# Editing an antibody Fv against TonB

The target was the ferric siderophore transport protein TonB from Enterobacteriaceae.

Target sequence: MKKGFIGTIFLCGMLLGCSSPAKNPHPKLLYSLPPAYPYYAQANRIEGDVSVRYNVGVDGKISKVWILKSEPQHLFDSAVIAAMAQWRYETNKPSQGLTKTIYFKLQAPSE

Starting Fv, with heavy chain (HC) and light chain (LC) each numbered sequentially: VH: EVQLVQSGAEVKKPGASVKVSCKASGYNSLFYAIHWVRQAPGQGLEWIGYINAAFGTTTYARKFQGRVTMTADTSTSTVYMELSSLRSEDTAVYYCARDSYDEYNALAYWGQGTLVTVSS VL: DVQVTQSPSSLSASVGDRVTITCRSSQSLVTENGRLLLSWYLHKPGKAPQLLIYEASKRASGVPDRFSGSGSGTDFTLTISSLQPEDFATYYCQQSYNDIYTFGQGTKVEIK

The predicted pose of the binder on its target:
Amino acid sequence: MKKGFIGTIFLCGMLLGCSSPAKNPHPKLLYSLPPAYPYYAQANRIEGDVSVRYNVGVDGKISKVWILKSEPQHLFDSAVIAAMAQWRYETNKPSQGLTKTIYFKLQAPSE
Amino acid sequence: EVQLVQSGAEVKKPGASVKVSCKASGYNSLFYAIHWVRQAPGQGLEWIGYINAAFGTTTYARKFQGRVTMTADTSTSTVYMELSSLRSEDTAVYYCARDSYDEYNALAYWGQGTLVTVSS
Amino acid sequence: DVQVTQSPSSLSASVGDRVTITCRSSQSLVTENGRLLLSWYLHKPGKAPQLLIYEASKRASGVPDRFSGSGSGTDFTLTISSLQPEDFATYYCQQSYNDIYTFGQGTKVEIK
């Protein structure tokens, strides 16, 4: 393997002022697990949603979460938090103030 | 209502450790990060770090790396801050504070403070 | 870590005065998502600090409308439009970039 490409120092990103920095978007979600449907809610056919704000750290894990809205109040919060604790984002792209709404829907009765 | 109630004042000798507790009341208070902030006499506020028990995460200010450990007991809704290798400069009032659920990266709820005195 | 510096360190004012406190950050506090990572607190001796402003300009719950925040990037301002007797205290700005918090050194507002 010849290393002559080392002389190709004109790769964009290696020279100062070679390119405008890409405005990288939010970190990519690499692994997620859907929230477990709470047994009480499923048994009583209660649907709802939880809206959250959260931060992703340099390690790709969620570091902090805020419950912005929970309908019905409190019912789905723990399931959302437990699921988000397992989420993994790409590393080295910390991001603050991301938002997401997690919906809890039951399949319509068949037939 | 969210309330943070801290353990009482402590007097320690240099070289010892201190462990301050912060009991959080209110619905699911440990879903949110609990921070520790101190104020030494005649000084401003100084952030020490936080723990988020729900996510199993801790973050410490660089100045305190290696001397501070934060833990949680979710069954009692209590977090602890332990500061080791105490020096006289560690004499301060120590506050726990919680993130707001609707006020981003802001410390909306505060404990009453715990005076830690480090003296020979 | 990101540092924040307040100005002035202290000031004297009378009830009814307009008070302005500035906070300067060692780097931009605007995230890629456009959020402003600066908060303001009031602290009186013997009491816990009180949150006044978050995200540079948003008033915390229960904070009177005489308190306002402004700024972006590295320069931020807290304004008290008409100072009240209960407003004599020390004020702190606080940054939270990448979940590392730093407080300014404080600005003591004293009665003239």
């Amino acid at each position: 393997m010849k290393k002559g490409f080392i002389g190709t120092i004109f790769l964009c990103g290696m020279l100062l002022g070679c390119s405008s920095p890409a405005k990288n978007p939010h970190p990519k979600l690499l692994y997620s697990l859907p929230p477990a449907y709470p047994y009480y809610a499923q048994a009583n056919r209660i649907e709802g949603d939880v809206s959250v704000r959260y931060n992703v750290g340099v390690d790709g894990k969620i570091s902090k979460v805020w419950i912005l809205k929970s309908e019905p109040q409190h019912l789905f919060d723990s399931a959302v938090i437990a699921a988000m604790a397992q989420w993994r984002y790409e590393t080295n792209k910390p991001s603050q103030g991301l938002t997401k709404t997690i919906y809890f829907k039951l399949q319509a009765p068949s037939e | 209502e969210v309330q943070l109630v801290q353990s009482g004042a402590e007097v320690k000798k240099p070289g010892a450790s201190v462990k301050v507790s912060c009991k959080a009341s209110g619905y699911n208070s440990l879903f949110y990060a609990i921070h520790w902030v101190r104020q030494a006499p005649g000084q401003g506020l100084e952030w020490i770090g936080y723990i988020n028990a729900a996510f199993g995460t801790t973050t410490y200010a660089r100045k305190f790396q290696g001397r501070v450990t934060m833990t949680a007991d979710t069954s009692t809704s209590t977090v602890y801050m332990e500061l080791s290798s105490l020096r006289s400069e560690d004499t301060a009032v120590y506050y726990c504070a919680r993130d707001s659920y609707d006020e981003y990266n802001a410390l909306a709820y505060w404990g009453q403070g715990t005076l830690v005195t480090v003296s020979s | 870590d990101v540092q924040v510096t307040q100005s002035p360190s202290s000031l004297s004012a009378s009830v009814g005065d307009r008070v302005t406190i500035t906070c300067r950050s060692s780097q931009s506090l605007v995230t890629e998502n456009g959020r402003l990572l600066l908060s303001w607190y009031l602290h009186k001796p013997g009491k816990a600090p009180q949150l006044l402003i978050y995200e540079a300009s948003k008033r915390a719950s229960g904070v009177p409308d005489r308190f306002s925040g402004s700024g972006s990037g590295t320069d931020f301002t807290l304004t008290i439009s008409s100072l009240q007797p209960e407003d004599f205290a020390t004020y702190y700005c606080q940054q939270s970039y990448n979940d590392i918090y730093t407080f300014g050194q404080g600005t003591k507002v004293e009665i003239k």

All structures and binding effects here are model predictions, and experiments might show otherwise.

## 1. HC D99E and HC Y101P

The thing to know about HC D99E with HC Y101P is that predicted binding stayed about the same. The longer HC Glu99 kept the salt bridge to target Lys64, packed against it and added a hydrogen bond to target Trp66. LC Asp99 also formed a salt bridge with that lysine, while HC Pro101, like the tyrosine, only grazed the target. The added contacts brought no clear benefit, and the parent was kept.

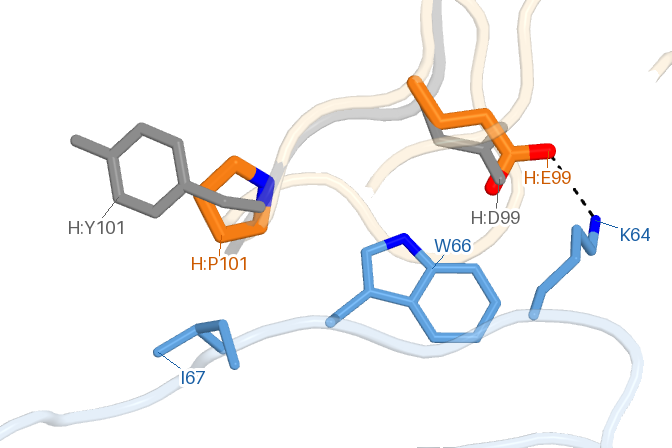
HC D99E and Y101P beside target Lys64, Trp66 and Ile67, with old side chains gray, new ones orange and target residues blue. Throughout, dashed lines are the polar contacts of just the one model drawn; the discussion ignores those that don't recur across predictions.

## 2. LC L37N and LC Y101V

With LC L37N and LC Y101V, the complex was expected to form about as readily as before. LC Asn37 hydrogen-bonded to target Gln96, which the leucine had scarcely reached, while LC Val101 gave up the tyrosine's hydrogen bond to target Lys64. The two changes may have offset each other, or both may have mattered little. Neither was carried forward.

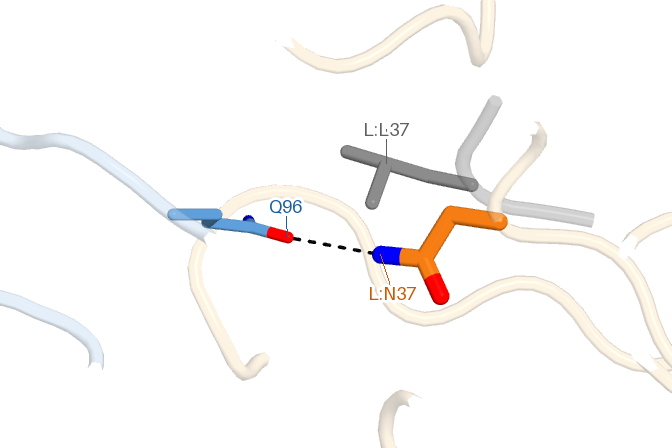
LC L37N beside target Gln96.

## 3. HC N52P and LC L37I

Computed against the parent, HC N52P with LC L37I was negative for binding and was dropped. HC Asn52 had lightly touched target Ser63 and Lys64, as LC Leu37 had target Gln96. The mutant could not be placed reliably on the target, so its contacts were unknown. Proline restricts the backbone and might have distorted CDR-H2, but neither edit was tested alone.

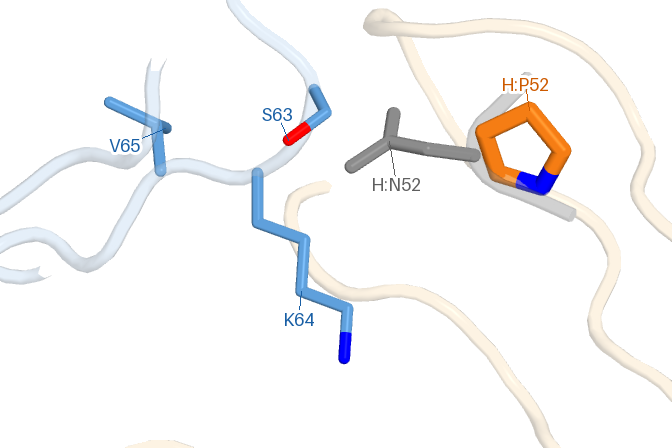
HC N52P near target Ser63, Lys64 and Val65.

## 4. HC A33W and HC Y104H

For HC A33W with HC Y104H, the predicted call was far worse, and the parent stayed. The small HC Ala33 had rested against target Lys64. HC Tyr104 had lain across target Arg53, Trp66, Gln96 and Gly97, hydrogen-bonding to Asn55 and the Gly97 backbone. No trustworthy arrangement emerged for the mutant. Tryptophan may have been too bulky for the alanine's space, though the histidine could also have contributed.

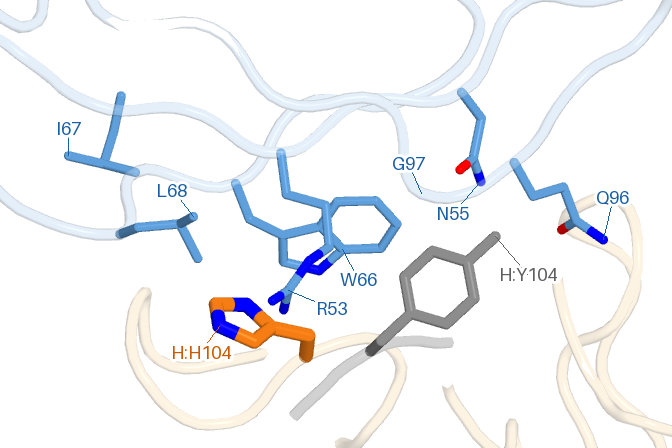
HC Y104H among target Arg53, Asn55, Trp66, Gln96 and Gly97.

## 5. HC Y32L and LC N33T

The mutant carrying HC Y32L and LC N33T showed a loss in predicted affinity and was set aside. HC Leu32 packed against target Trp66, which the tyrosine had only brushed. LC Thr33, however, lost the asparagine's hydrogen bond to the target Gln96 backbone. Threonine's polar group has a shorter reach, and the missing bond may have outweighed the new packing.

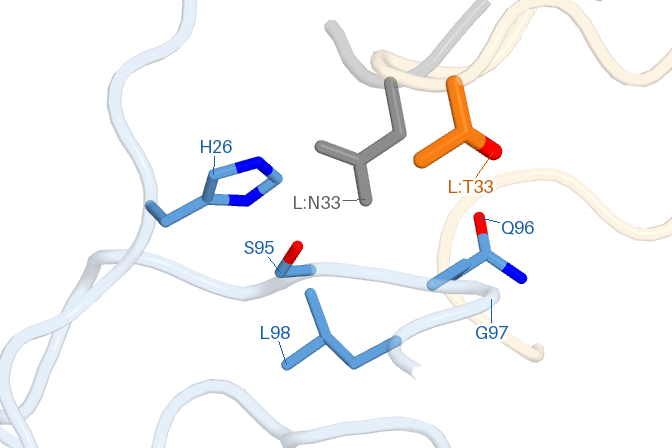
LC N33T near target His26, Gln96 and Gly97.

## 6. HC Y104S

Following HC Y104S, the binder was predicted to bind about as strongly as before, and the parent was retained. Serine replaced the ring's broad contacts with a backbone hydrogen bond to target Trp66. Elsewhere, HC Glu103 met target Leu68 and LC Asp99 paired with target Lys64, although LC Arg35 and LC Ser96 lost contacts. The tyrosine thus appeared replaceable, which cast more suspicion on HC A33W in mutant 4.

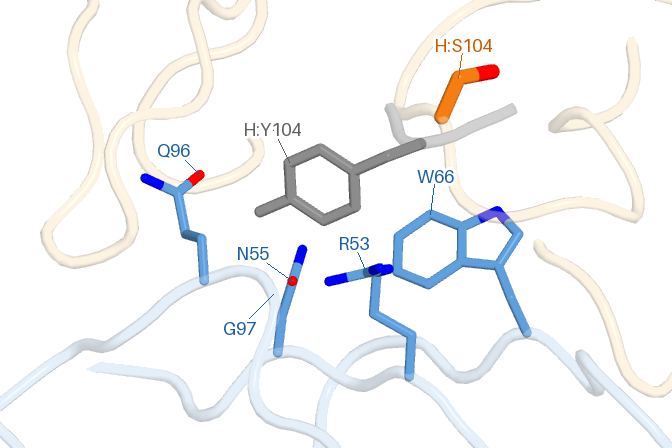
HC Y104S with target Arg53, Asn55, Trp66, Gln96 and Gly97.

## 7. HC F55L

The point about HC F55L is that it strengthened the modelled interaction. The phenylalanine had occupied a hydrophobic patch formed by target Ile62, Val65 and the helix residues Ile81, Met84 and Ala85. Leucine kept Ile62, Val65 and Ala85 and added target Lys64, while HC Tyr27 lost a hydrogen bond to target Asp77. A smaller, flexible nonpolar side chain probably fitted this patch more comfortably than a rigid ring. This mutant became the parent.

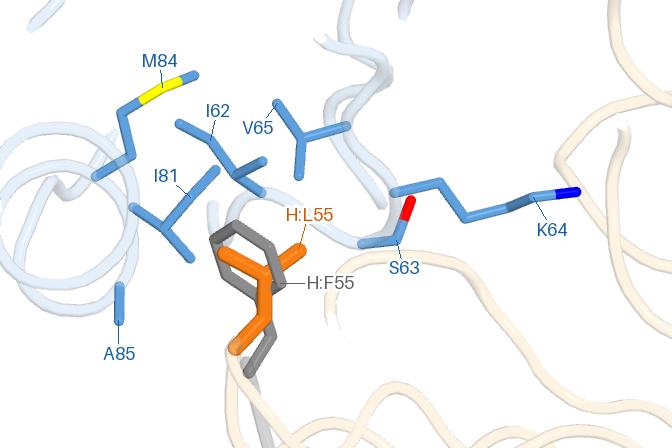
HC F55L amid target Ile62, Lys64, Val65, Ile81, Met84 and Ala85.

## 8. HC T57V and LC Y101S

Once the binder underwent HC T57V and LC Y101S, its complex was predicted to form more readily, and both edits joined the parent. HC Thr57 had hydrogen-bonded to the target Ser63 backbone. The similarly shaped but nonpolar valine packed against that serine, and HC Tyr50 took up a backbone bond there. LC Ser101 let go of target Lys64, which gained a hydrogen bond from HC His35. Neighbours therefore seemed to cover both polar roles, though the gain could not be assigned to either edit.

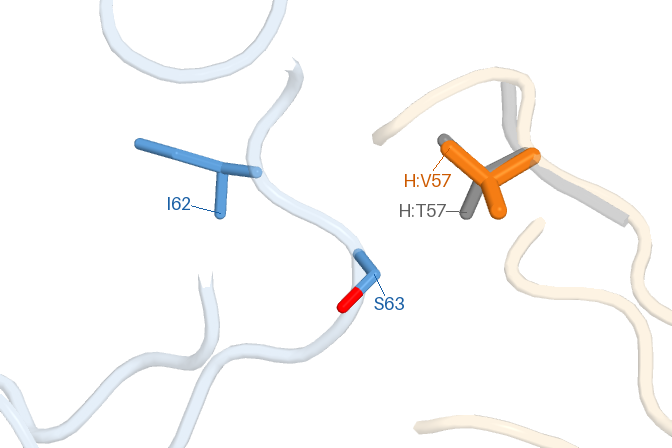
HC T57V next to target Ile62 and Ser63.

## 9. LC L37D and LC D99S

Set against the new parent, LC L37D with LC D99S was computed to be strongly negative for binding and was discarded. LC Asp99 had hydrogen-bonded to target Asn55, Ser63 and Gln96, whereas serine held only Ser63. LC Asp37 lost the leucine's packing against target Gln96, and LC Asn98 lost its backbone bond there. A thinner polar network around CDR-L3 was a plausible cause, as was the new charge at LC position 37.

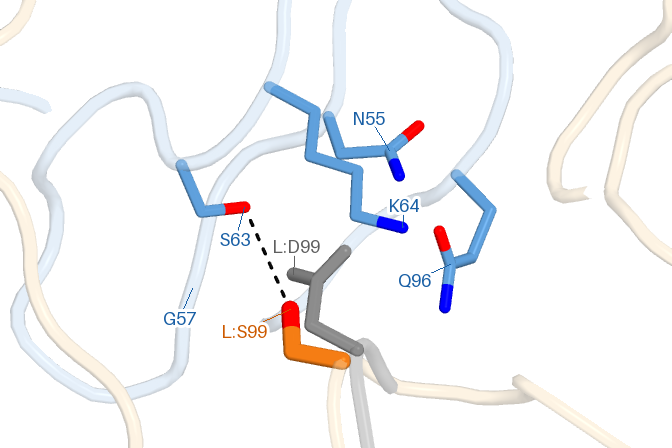
LC D99S near target Asn55, Ser63, Lys64 and Gln96.

## 10. HC V57E and LC R35L

On HC V57E with LC R35L, the modelled verdict was worse, so neither was kept. HC Glu57 packed against target Lys61 and Ser63 but brought its negative charge close to target Asp59. LC Leu35 removed a like-charge pairing with target Arg53, along with the arginine's packing there. Hydrogen bonds from HC Tyr50 and HC Asn105 also disappeared. The mutant may have traded one repulsion for another while shedding useful contacts.

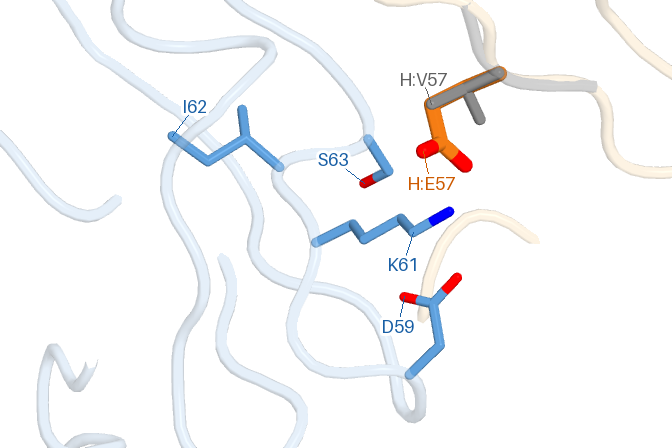
HC V57E beside target Asp59, Lys61 and Ser63.

## 11. LC N98L and LC D99T

Assessed against the target, the mutant with LC N98L and LC D99T showed a large loss in predicted affinity, leaving the parent in place. LC Leu98 lost the asparagine's packing against target Pro94 and its backbone bond to Gln96. LC Thr99 made none of the aspartate's hydrogen bonds and merely skimmed target Gly57 and Val58. As in mutant 9, this stretch of CDR-L3 looked like a polar anchor.

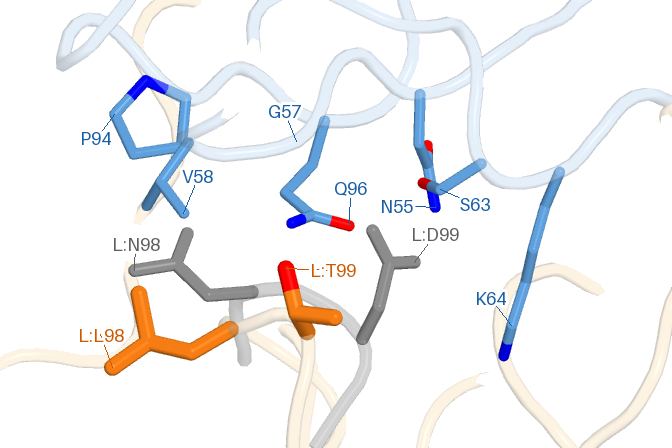
LC N98L and D99T with target Asn55, Ser63, Pro94 and Gln96.

## 12. HC D99E and HC Y101P

After HC D99E and HC Y101P were applied to the current parent, it was predicted to bind more strongly, and both were carried forward. HC Glu99 again kept the salt bridge to target Lys64 and hydrogen-bonded to Trp66. This time HC Pro101 packed against target Trp66, which the tyrosine had hardly contacted. LC Asp99 settled against target Lys64, while HC His35 and HC Ser100 lost hydrogen bonds.

The same pair had made no clear difference in mutant 1. The edits adopted in between may have shifted the interface enough for proline to meet the tryptophan ring.

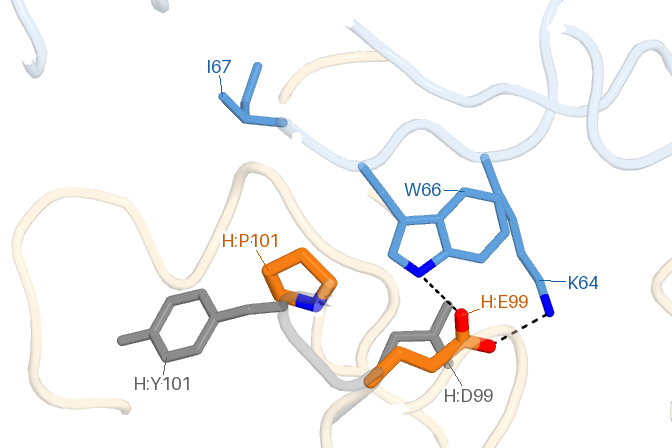
HC D99E and Y101P with target Lys64, Trp66 and Ile67.

## 13. HC Y27T and HC N105Y

What mattered about HC Y27T with HC N105Y was that the pair weakened the predicted interaction, so it was dropped. HC Thr27 still touched target His74 but lacked the tyrosine's hydrogen bonds to His74 and Asp77. HC Tyr105 stayed against target Trp66 and exchanged a bond to Lys64 for one to the Gly97 backbone. HC Glu99 and HC Pro101 lost their contacts with target Trp66, suggesting that the larger ring disturbed its neighbours.

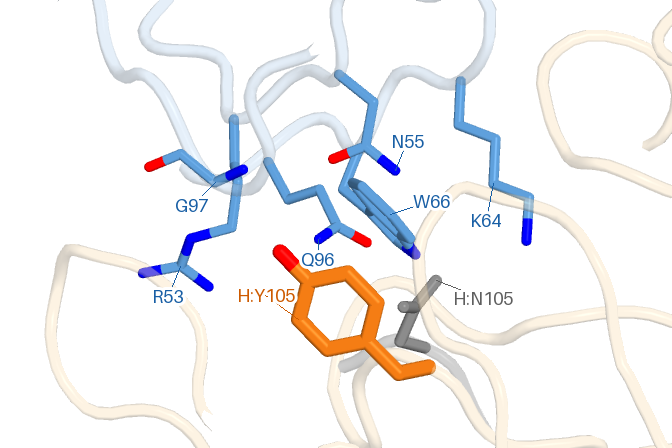
HC N105Y near target Lys64, Trp66 and Gly97.

## 14. HC N52S and LC E32S

Given HC N52S and LC E32S, the complex was expected to form about as readily, and the parent stood. HC Ser52 gained a hydrogen bond to the target Ser63 backbone just as HC Tyr50 lost one, apparently an even trade. LC Ser32 scarcely reached target Ser95, where the glutamate had packed, with no evident cost.

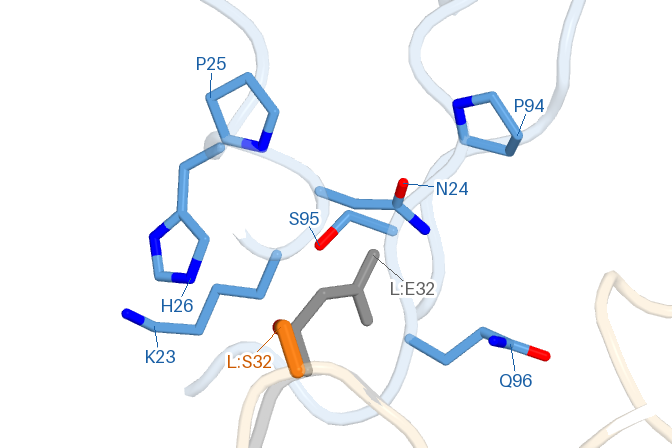
LC E32S near target Pro25, Pro94, Ser95 and Gln96.

## 15. HC S29A and LC D99E

Compared with the parent, HC S29A with LC D99E was computed as negative for binding and was not kept. Neither residue at HC position 29 made steady contact with the target. LC Glu99 preserved the hydrogen bonds to target Asn55 and Ser63 but lost the packing and salt bridge with Lys64. HC Tyr50, HC Pro101 and LC Asn98 also lost contacts. Because the charge was unchanged, the acid's extra length was the likelier problem.

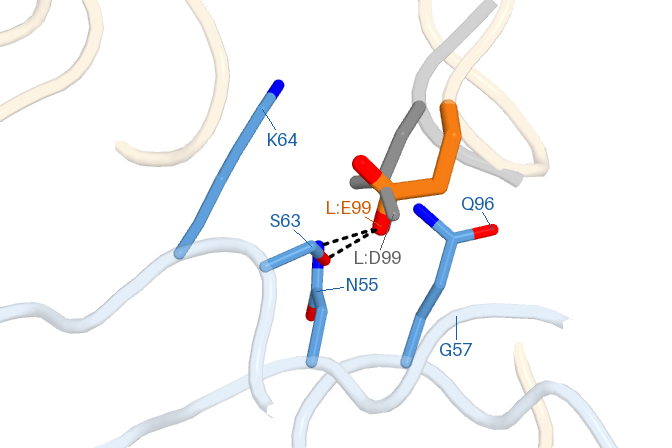
LC D99E beside target Asn55, Ser63 and Lys64.

## 16. HC F31W and HC Y32V

For HC F31W with HC Y32V, the prediction was far worse binding, and both edits were left behind. HC Trp31 lay against the same target helix residues as the phenylalanine: Asp77, Ser78 and Ile81. HC Val32 lost the tyrosine's packing against target Trp66, and LC Asp99 no longer packed against target Lys64. Lost aromatic contact or crowding by the new tryptophan may have contributed, but the contacts did not fully explain so large a drop.

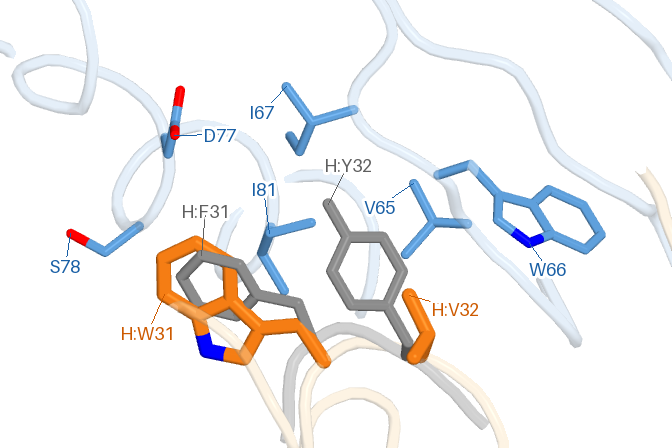
HC F31W and Y32V with target Trp66, Asp77, Ser78 and Ile81.

## The overall best and what the predictions favored

Mutant 12 was the best design, with predicted binding far better than the start. It carried HC F55L, T57V, D99E and Y101P, together with LC Y101S.

Its sequence: VH: EVQLVQSGAEVKKPGASVKVSCKASGYNSLFYAIHWVRQAPGQGLEWIGYINAALGVTTYARKFQGRVTMTADTSTSTVYMELSSLRSEDTAVYYCARESPDEYNALAYWGQGTLVTVSS VL: DVQVTQSPSSLSASVGDRVTITCRSSQSLVTENGRLLLSWYLHKPGKAPQLLIYEASKRASGVPDRFSGSGSGTDFTLTISSLQPEDFATYYCQQSYNDISTFGQGTKVEIK

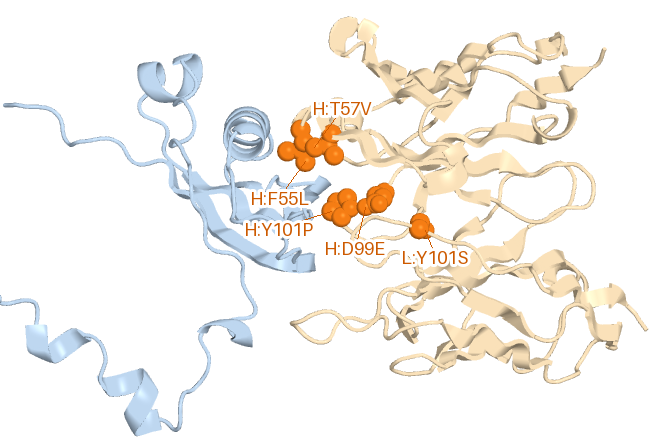
The whole final complex, with the target pale blue, the binder pale orange and side chains that differ from the start as orange spheres.

The predictions favored a binder that surrounded Lys64 and Trp66 on one target strand. Two acids paired with the lysine, and their lengths seemed to matter: glutamate at HC 99 and aspartate at LC 99. The small HC Ala33, aromatic HC Tyr50 and polar HC Asn105 also met the lysine, while the rings of HC Tyr32 and HC Pro101 lay against the tryptophan. HC Tyr104 did too, though serine was tolerated there in the starting design.

Around this core, the favored side chains were moderate in size and nonpolar at HC 55 and HC 57, aromatic at HC 27 and HC 31 near the target helix, and asparagine at LC 33 and LC 98 along target Pro94 to Gly97. Most of these preferences were inferred from paired edits, and only the gain from HC Leu55 was isolated.

The predictions argued against mutants that replaced LC Asp99, removed the ring at HC 32, added bulk at HC 33 or HC 105, put proline at HC 52, or placed an acid at HC 57 near target Asp59.